# Designing a minibinder against a DUF3509 domain-containing protein

Target sequence: MQHIIQVDNTLWALISRLQGKELQTPSRSARFRITTVDANRVVIETGSEDSQLALTRAAFQQTLDYLAGNNHFGQAQAVEISSNHTYEKAGPLCQAARYRAEGKPGRTNITYILPILEQCQAVGIRSTTPNSTWLLP

Starting binder sequence: QLDGDPRAVDIESDEDDPHRLTAVYEGRRYRVRLDDDLERDPAVLRYGDVRVTIESFSSLDFAAAVLILLVEAQ

Co-folded model of the target and the binder:
Amino acid sequence: MQHIIQVDNTLWALISRLQGKELQTPSRSARFRITTVDANRVVIETGSEDSQLALTRAAFQQTLDYLAGNNHFGQAQAVEISSNHTYEKAGPLCQAARYRAEGKPGRTNITYILPILEQCQAVGIRSTTPNSTWLLP
Amino acid sequence: QLDGDPRAVDIESDEDDPHRLTAVYEGRRYRVRLDDDLERDPAVLRYGDVRVTIESFSSLDFAAAVLILLVEAQ
């Protein structure tokens, strides 16, 4: 079985085809819409005021690297999503997805990266508490 | 140069709206906006008419940026 663990041009093309689609967060409690996809990022609109948030291509790769590097293959090996605005309060997956060199972690992004990867059949998501995720076979 | 101790700032996340947070400082609660600056990649904190650019969401850096925002708004 082949796992999707590289954000290569094939995966990025699948992500790019989601432009204009509306997705749900992992808990399914909120929606967001993909407005723009270019070579380096996905821009989404979230919340009732349609506020924008950018998700970098690097953040998608960092997410897959964490899942693969920590053996989160299959639902039995799921990891909790555990997002938080404050880096040190977040779970390790959220931390990995927003880590940046120079010790300046970015804002929370995992909540929106995972549903996009789910649509591309790279990950599974448990929508009940605790929300968790794993790499698909 | 900060007026106050950033470690006295407590930041609560709102999972349903990534652009809002509540800051607790000196017994008061402040509803703070967190927006992206798509041109420069750092986010922007807003309270009333005050804006502070934030480059790091580490606990100390984030709390310090929020403290600057709240002091300026006084």

All structures and binding outcomes described here were predicted by computation, not measured.

## Helix 1 and the strands

Design 1 changed the binder from R to N at position 33, S to V at position 56 and F to Y at position 62. Against the starting binder, which served as the first reference, this was predicted to be severely damaging. Binder R33, in strand 3, had formed a salt bridge with target E49 and a hydrogen bond with target S51. Binder S56, in a loop, had rested against target K104, and binder F62, in helix 1, against target H85 and T86. Uncharged asparagine could not replace the salt bridge, but the variant had no reliable binding pose, and no single mutation could be blamed.

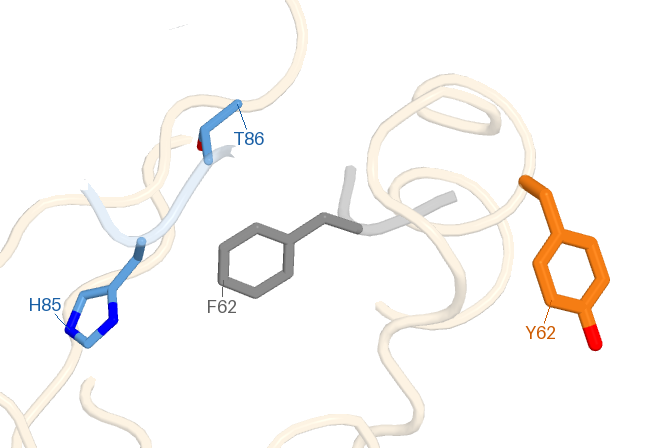
F to Y at position 62 near target H85 and T86, with the variant overlaid on the earlier pose (old side chain gray, new one orange, target residues blue). Throughout, dashed lines are the polar contacts of just the one model drawn; the text goes by what most predictions agree on, which may be fewer bonds.

Design 2, F to M at position 62 alone, was also predicted to be highly damaging. Methionine made no consistent contact with the target, and binder D36 lost its contacts with target L53 and A54. A flexible chain may have been a poor substitute for the flat ring that lay against target H85 and T86.

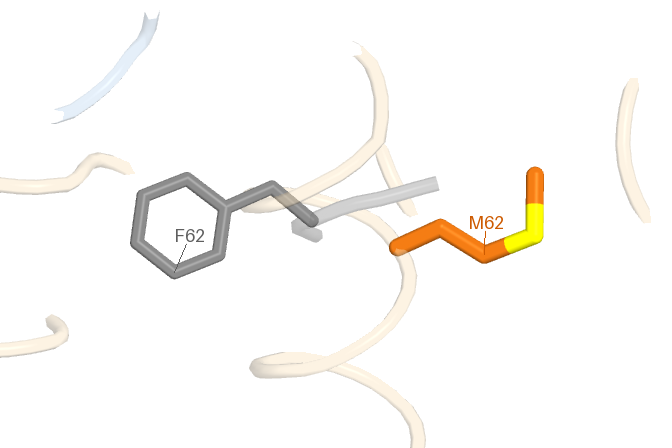
F to M at position 62, with the old binder overlaid on the new pose and no target residue near enough to draw.

In design 3, L to F at position 21 was predicted to be advantageous. Both side chains, in strand 2, only grazed target H85. The new contacts appeared elsewhere: binder S13 against target N84, binder E15 against target S83, and binder L38 against target V43. The larger ring may have adjusted the binder's own packing, although its direct contacts did not explain the gain. This design became the reference.

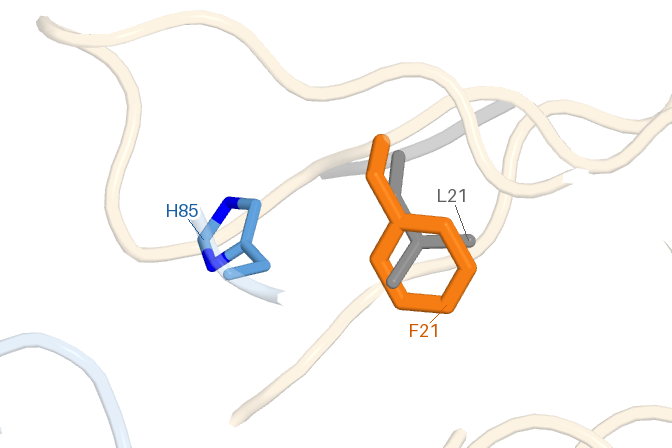
L to F at position 21, beside target H85.

Design 4 combined L to I at position 34, D to I at position 35 and S to E at position 59, a set predicted to be damaging. In strand 3, binder I34 kept leucine's contact with target R107 and also reached target H85, while binder I35 lost aspartate's faint contacts with target D50 and R107. In helix 1, position 59 lost its backbone hydrogen bond to target E88, and binder F62 left target H85 and T86. That loosening may have outweighed the gains, and the reference was kept.

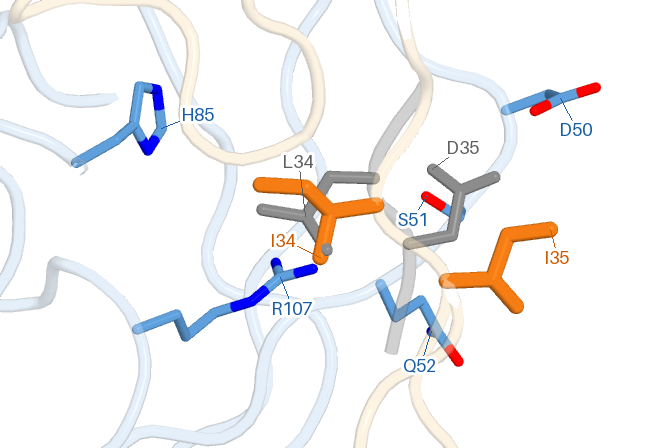
L to I at position 34 and D to I at position 35, with target D50, Q52, H85 and R107.

## The loops and their neighbors

Design 5 introduced D to F at position 14, H to F at position 19 and D to K at position 35. Together they were predicted to be severely damaging. The two binder aspartates had been peripheral, but binder H19 had hydrogen-bonded to target T46 and lain against target S51 and Q52. A phenylalanine side chain cannot make that bond, and lysine brought positive charge toward target R107. Either might have mattered, but no dependable pose emerged to distinguish them.

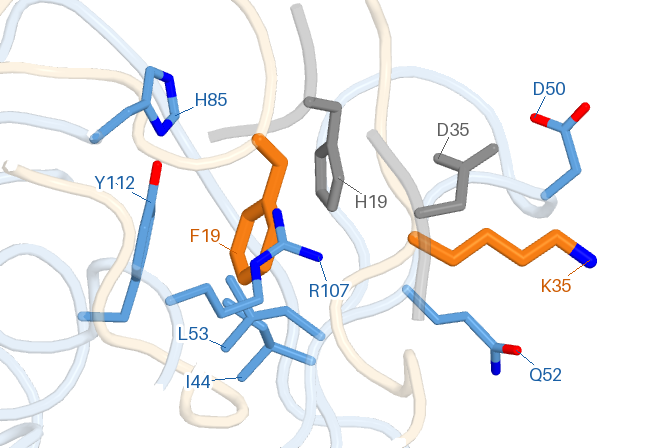
H to F at position 19 and D to K at position 35, overlaid on the earlier pose near target D50, Q52 and R107.

E to D at position 55, in design 6, was predicted to be tolerated, with essentially no change. The shorter acid preserved both the salt bridge with target K104 and the backbone hydrogen bond to target R100, suggesting that either length could serve in this loop. With no clear gain, the mutation was not carried forward.

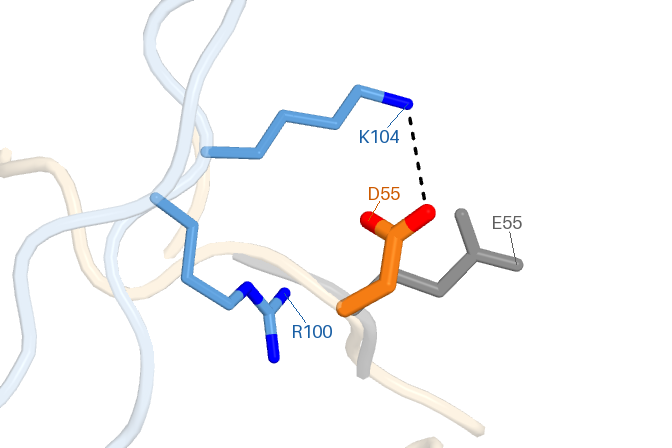
E to D at position 55, with target R100 and K104.

Design 7 carried D to Q at position 10, E to K at position 15 and F to L at position 57, and was predicted to be very damaging. Binder D10 had only brushed target K89, and binder E15 had touched target S83. Binder F57 had been more deeply engaged, forming backbone hydrogen bonds with target Y87 and P105 and resting against target G106 and R107. Leucine offered less surface for that site, but two acidic groups were also removed, and without a trustworthy pose the cause remained open.

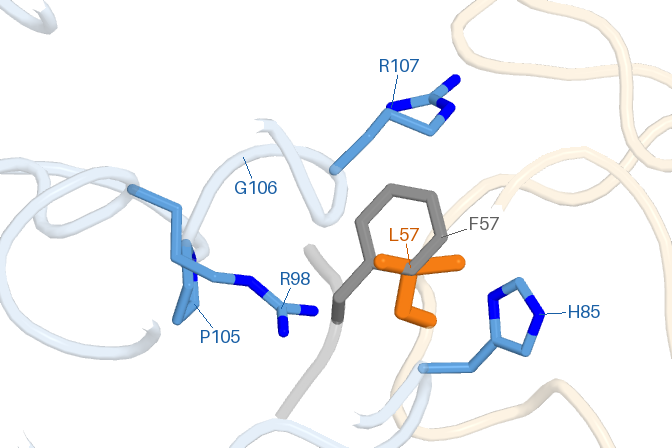
F to L at position 57, with target H85, R98, P105, G106 and R107.

For design 8, D to E at position 16, P to K at position 18 and R to T at position 20 were predicted to be strongly damaging. Binder E16 lost aspartate's hydrogen bond to target S29. Binder P18 had fitted against target T46 and Y112, with a backbone hydrogen bond to target R107; lysine lost that bond and lay against target H85, T111 and Y112. Binder T20 retained arginine's backbone bond to target H85. The whole pose shifted and binder S13 lost contacts with target N84 and H85, perhaps because the loop could not accommodate the longer side chains.

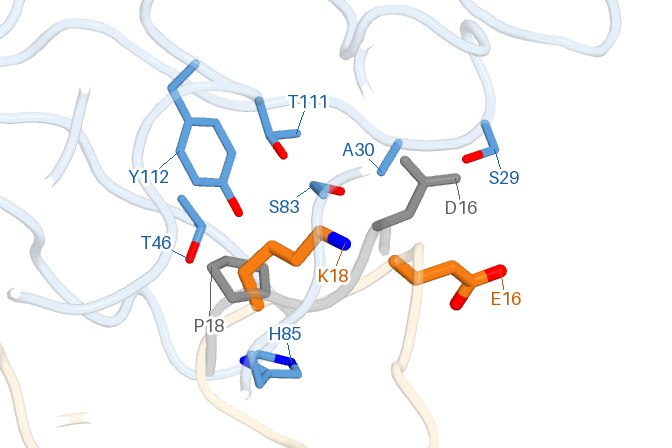
P to K at position 18 and D to E at position 16, with target S29, T46, H85, T111 and Y112.

## Strands, loops and helix near target H85, K89 and R107

Design 9 made the mutations L to S at position 34, D to Q at position 36 and S to A at position 58. The combination was predicted to be severely damaging. Binder L34 had leaned on target R107, and binder S58 on target P105. Binder D36 had formed a salt bridge with target R107, hydrogen-bonded to the backbone of target A54 and touched target L53. Neutralizing this acid was a plausible cause, but no pose could be assigned with confidence and the mutations were not separated.

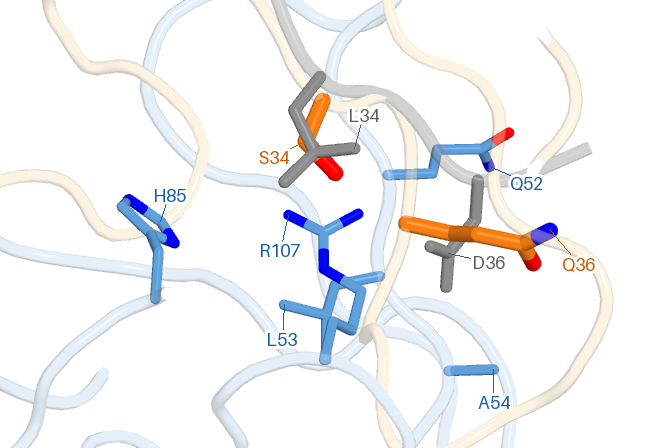
D to Q at position 36 and L to S at position 34, overlaid on the earlier pose near target L53, A54 and R107.

In design 10, D to Y at position 10 was predicted to be highly damaging. This strand 1 aspartate had made a salt bridge with target K89 in the starting binder, though only a glancing contact in the reference. Tyrosine found no lasting partner, and binder P18 and D36 each lost a contact with target R107. Negative charge near the lysine may have helped even at a distance, or the bulky ring may have disturbed the binder.

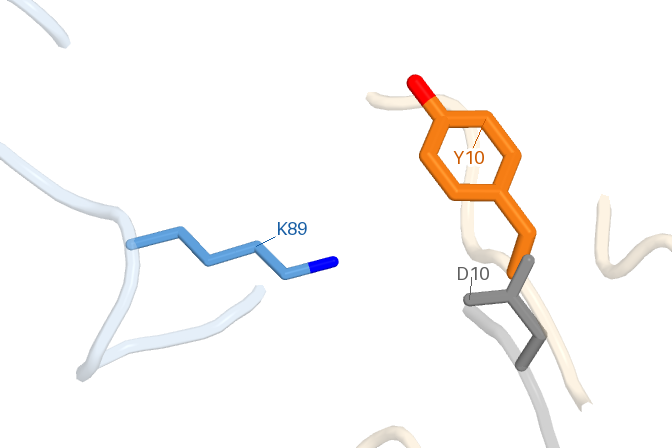
D to Y at position 10, near target K89.

Design 11 contained only F to Y at position 62, which was predicted to be strongly damaging. Tyrosine did not hold the contacts with target H85 and T86. Binder L34 also parted from target R107, and binder S58 from target P105. An aromatic ring was evidently not enough; the added hydroxyl may have been too bulky or too polar for this position.

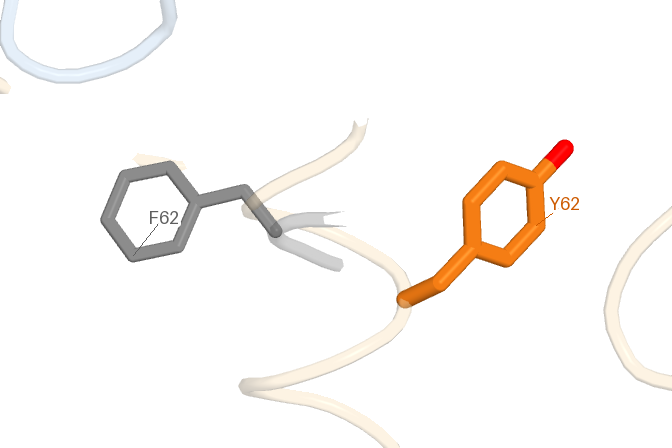
F to Y at position 62, with the old binder overlaid on the new pose and no target residue within drawing range.

Design 12 brought together P to A at position 18, L to I at position 34 and S to E at position 59, and was predicted to be advantageous. Binder A18 gave up proline's contact with target T46, but stayed against target Y112, kept the backbone hydrogen bond to target R107 and added another to Y112. Unlike proline, alanine has a backbone NH and leaves a loop freer to adjust. Binder I34 added a backbone bond to target R107. Binder E59 kept the backbone bond to target E88 and gained contact with target T86, at the price of placing like charges close together. Binder E15 and D16 gained hydrogen bonds to target T111 and T25, respectively.

The mutations at positions 34 and 59 had also appeared in design 4, so the difference lay in adding A18, retaining D35, or both. All three mutations were carried forward in the new reference.

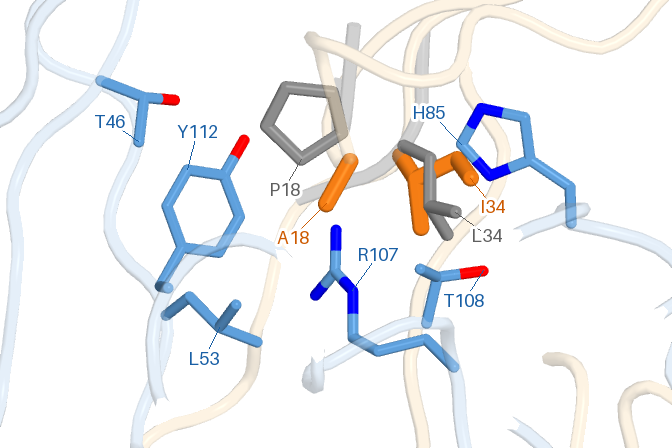
P to A at position 18 and L to I at position 34, with target T46, H85, R107 and Y112.

## The approach to helix 1

Design 13, with D to I at position 35, E to D at position 55 and S to G at position 58, was predicted to be severely damaging. Position 35 remained marginal, skimming target D50 instead of R107. Binder D55 now lost the bonds to target R100 and K104, and binder G58 lost serine's close fit against target P105. Binder F57 and E59 lost their backbone bonds to target Y87 and E88. An acid tolerated in design 6 thus failed to hold its partners here, possibly because the surrounding loop had loosened.

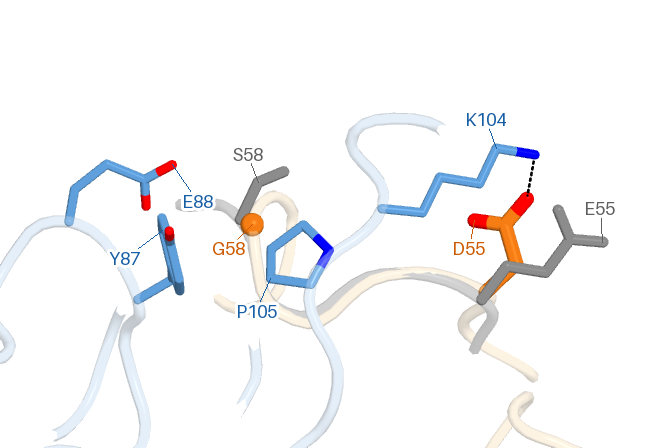
S to G at position 58 and E to D at position 55, with target Y87, E88, K104 and P105.

In design 14, R to I at position 20, S to G at position 58 and E to T at position 59 were predicted to be damaging. Binder I20 kept the backbone hydrogen bond to target H85. Binder T59 lost contact with target T86, but replaced the like-charge pairing with a side-chain hydrogen bond to target E88. That seemingly favorable exchange came alongside a weakened contact between position 58 and target P105.

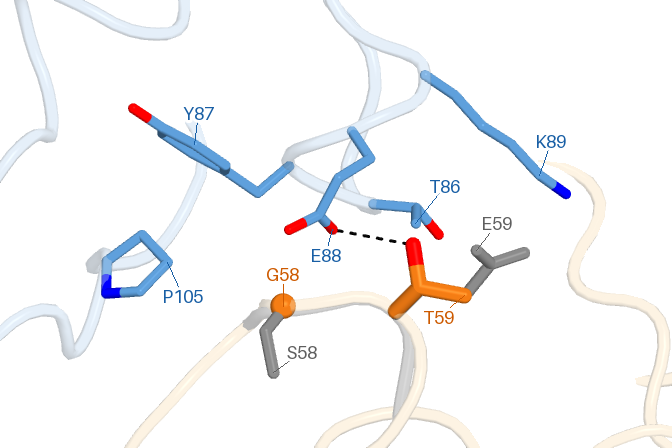
E to T at position 59 and S to G at position 58, with target T86, E88 and P105.

Design 15 isolated S to G at position 58, and this alone was predicted to be damaging. Glycine only brushed target Y87, E88 and P105, and neighboring binder E59 lost its contacts with target T86 and E88. Removing the side chain probably cost both packing and rigidity at the entrance to the helix, which may also have contributed to the two preceding outcomes.

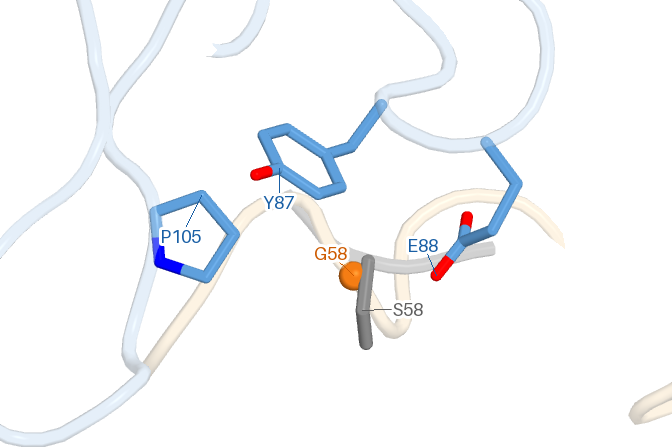
S to G at position 58, with target Y87, E88 and P105.

## Strand 3 and the following loop

L to V at position 38, in design 16, was predicted to be damaging. Valine still touched target Q52 but lost leucine's backbone hydrogen bond to target R41, and binder E59 again disengaged from target T86 and E88. Because valine branches next to the backbone, it may have favored a less suitable loop shape.

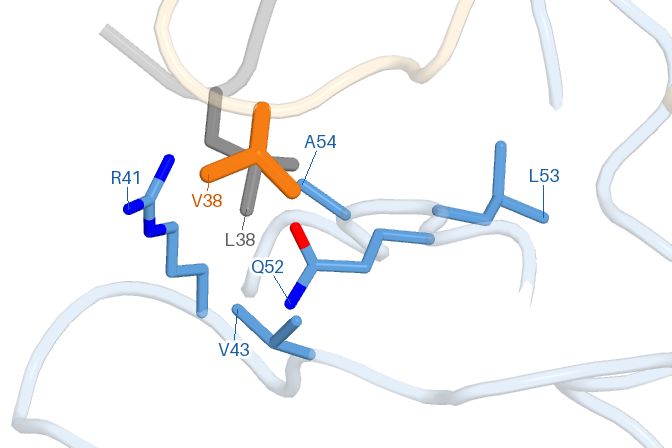
L to V at position 38, with target R41, V43 and Q52.

Design 17, I to D at position 34, was predicted to be tolerated, leaving the outcome about level. Isoleucine's packing and backbone bond with target R107 gave way to a salt bridge with the same residue. Arginine offers both a hydrocarbon stem and a charged tip, so the two ways of engaging it may have been of similar value. The reference retained isoleucine.

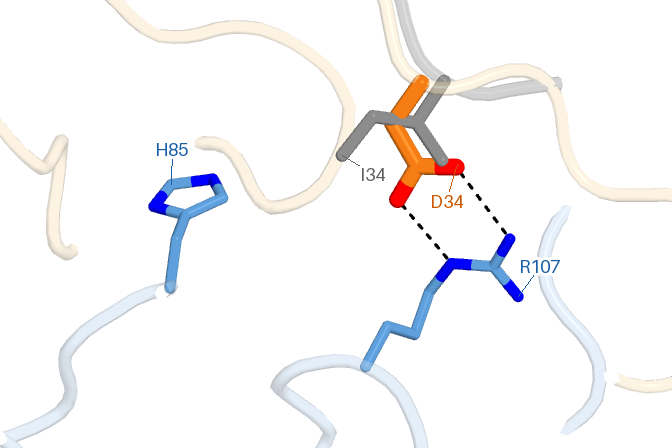
I to D at position 34, with target H85 and R107.

## The aromatic contacts in and beside helix 1

In design 18, F to L at position 62 was predicted to be damaging. Leucine made no persistent target contact, and binder S58 lost its fit against target P105. Taken with the methionine and tyrosine variants, this suggested a need for phenylalanine's particular shape as well as its nonpolar character.

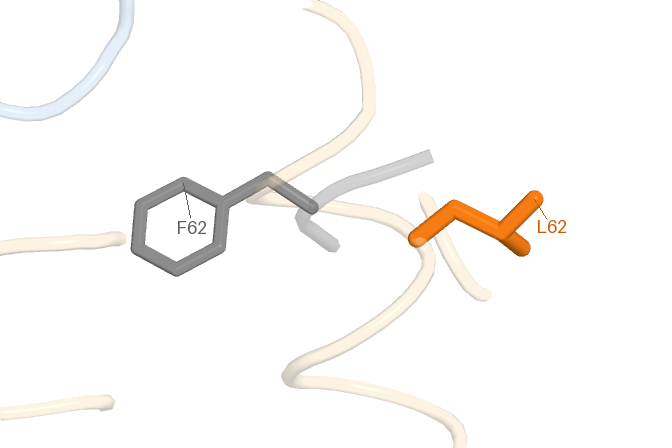
F to L at position 62, with the old binder overlaid on the new pose and no target residue close enough to show.

Design 19 combined S to R at position 56, F to V at position 57 and F to M at position 62, and was predicted to be damaging. Binder R56 made only slight contact with target K104, a like-charged residue against which serine had rested. Binder V57 kept its contacts with target Y87 and R107 but lost those with P105 and G106. Binder M62 reached target H85 but not T86. All three positions lost contacts, and their shares of the damage could not be separated.

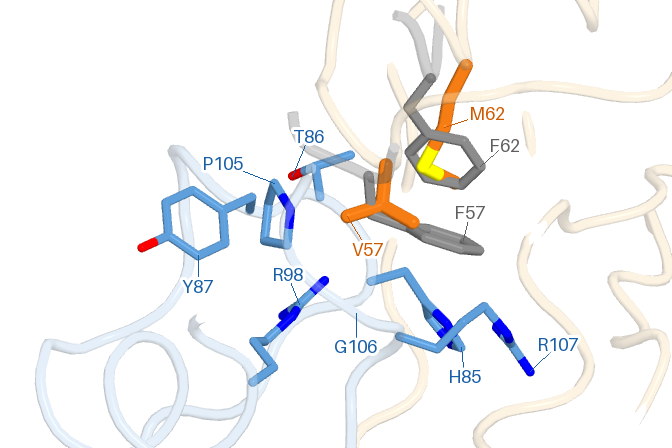
F to V at position 57 and F to M at position 62, with target H85, T86, Y87, P105 and R107.

## What the target wants from a binder

Design 12 was the best overall, predicted to improve on the starting binder and modelled with a confident interface. It carried P to A at position 18, L to F at position 21, L to I at position 34 and S to E at position 59.

Its sequence: QLDGDPRAVDIESDEDDAHRFTAVYEGRRYRVRIDDDLERDPAVLRYGDVRVTIESFSELDFAAAVLILLVEAQ

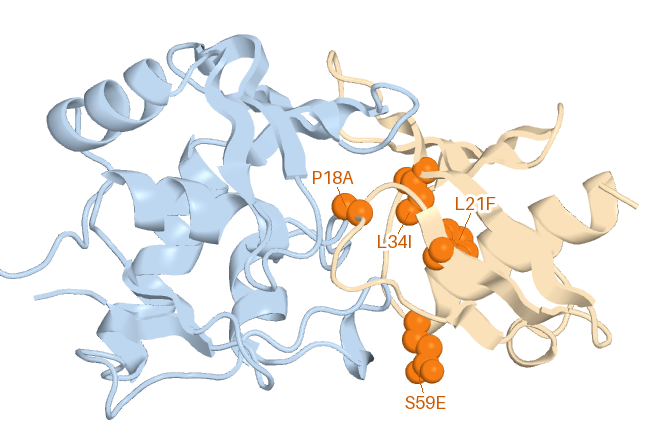
The whole final complex, with the target pale blue, the binder pale orange and side chains that differ from the start as orange spheres.

The clearest predicted preferences came from single mutations. They favored binder F62 against target H85 and T86 over methionine, leucine or tyrosine, and binder S58 against target P105 over glycine. They also favored leucine over valine at position 38, aspartate over tyrosine at position 10, and phenylalanine over leucine at position 21, despite its scant target contact. Position 34 accepted either a nonpolar or an acidic partner for target R107, and position 55 accepted either acid opposite target K104 when changed alone.

Other preferences were less certain because they rested on combined mutations. The predictions favored keeping binder D36 paired with target R107, binder F57 against target P105 to R107, and binder H19 hydrogen-bonded to target T46. They favored a compact residue at position 18 beside target Y112, and a position 59 whose backbone stayed bonded to target E88. Designs that removed the acid at position 35, or introduced positive charge near target K104 or R107, were predicted to fare worse.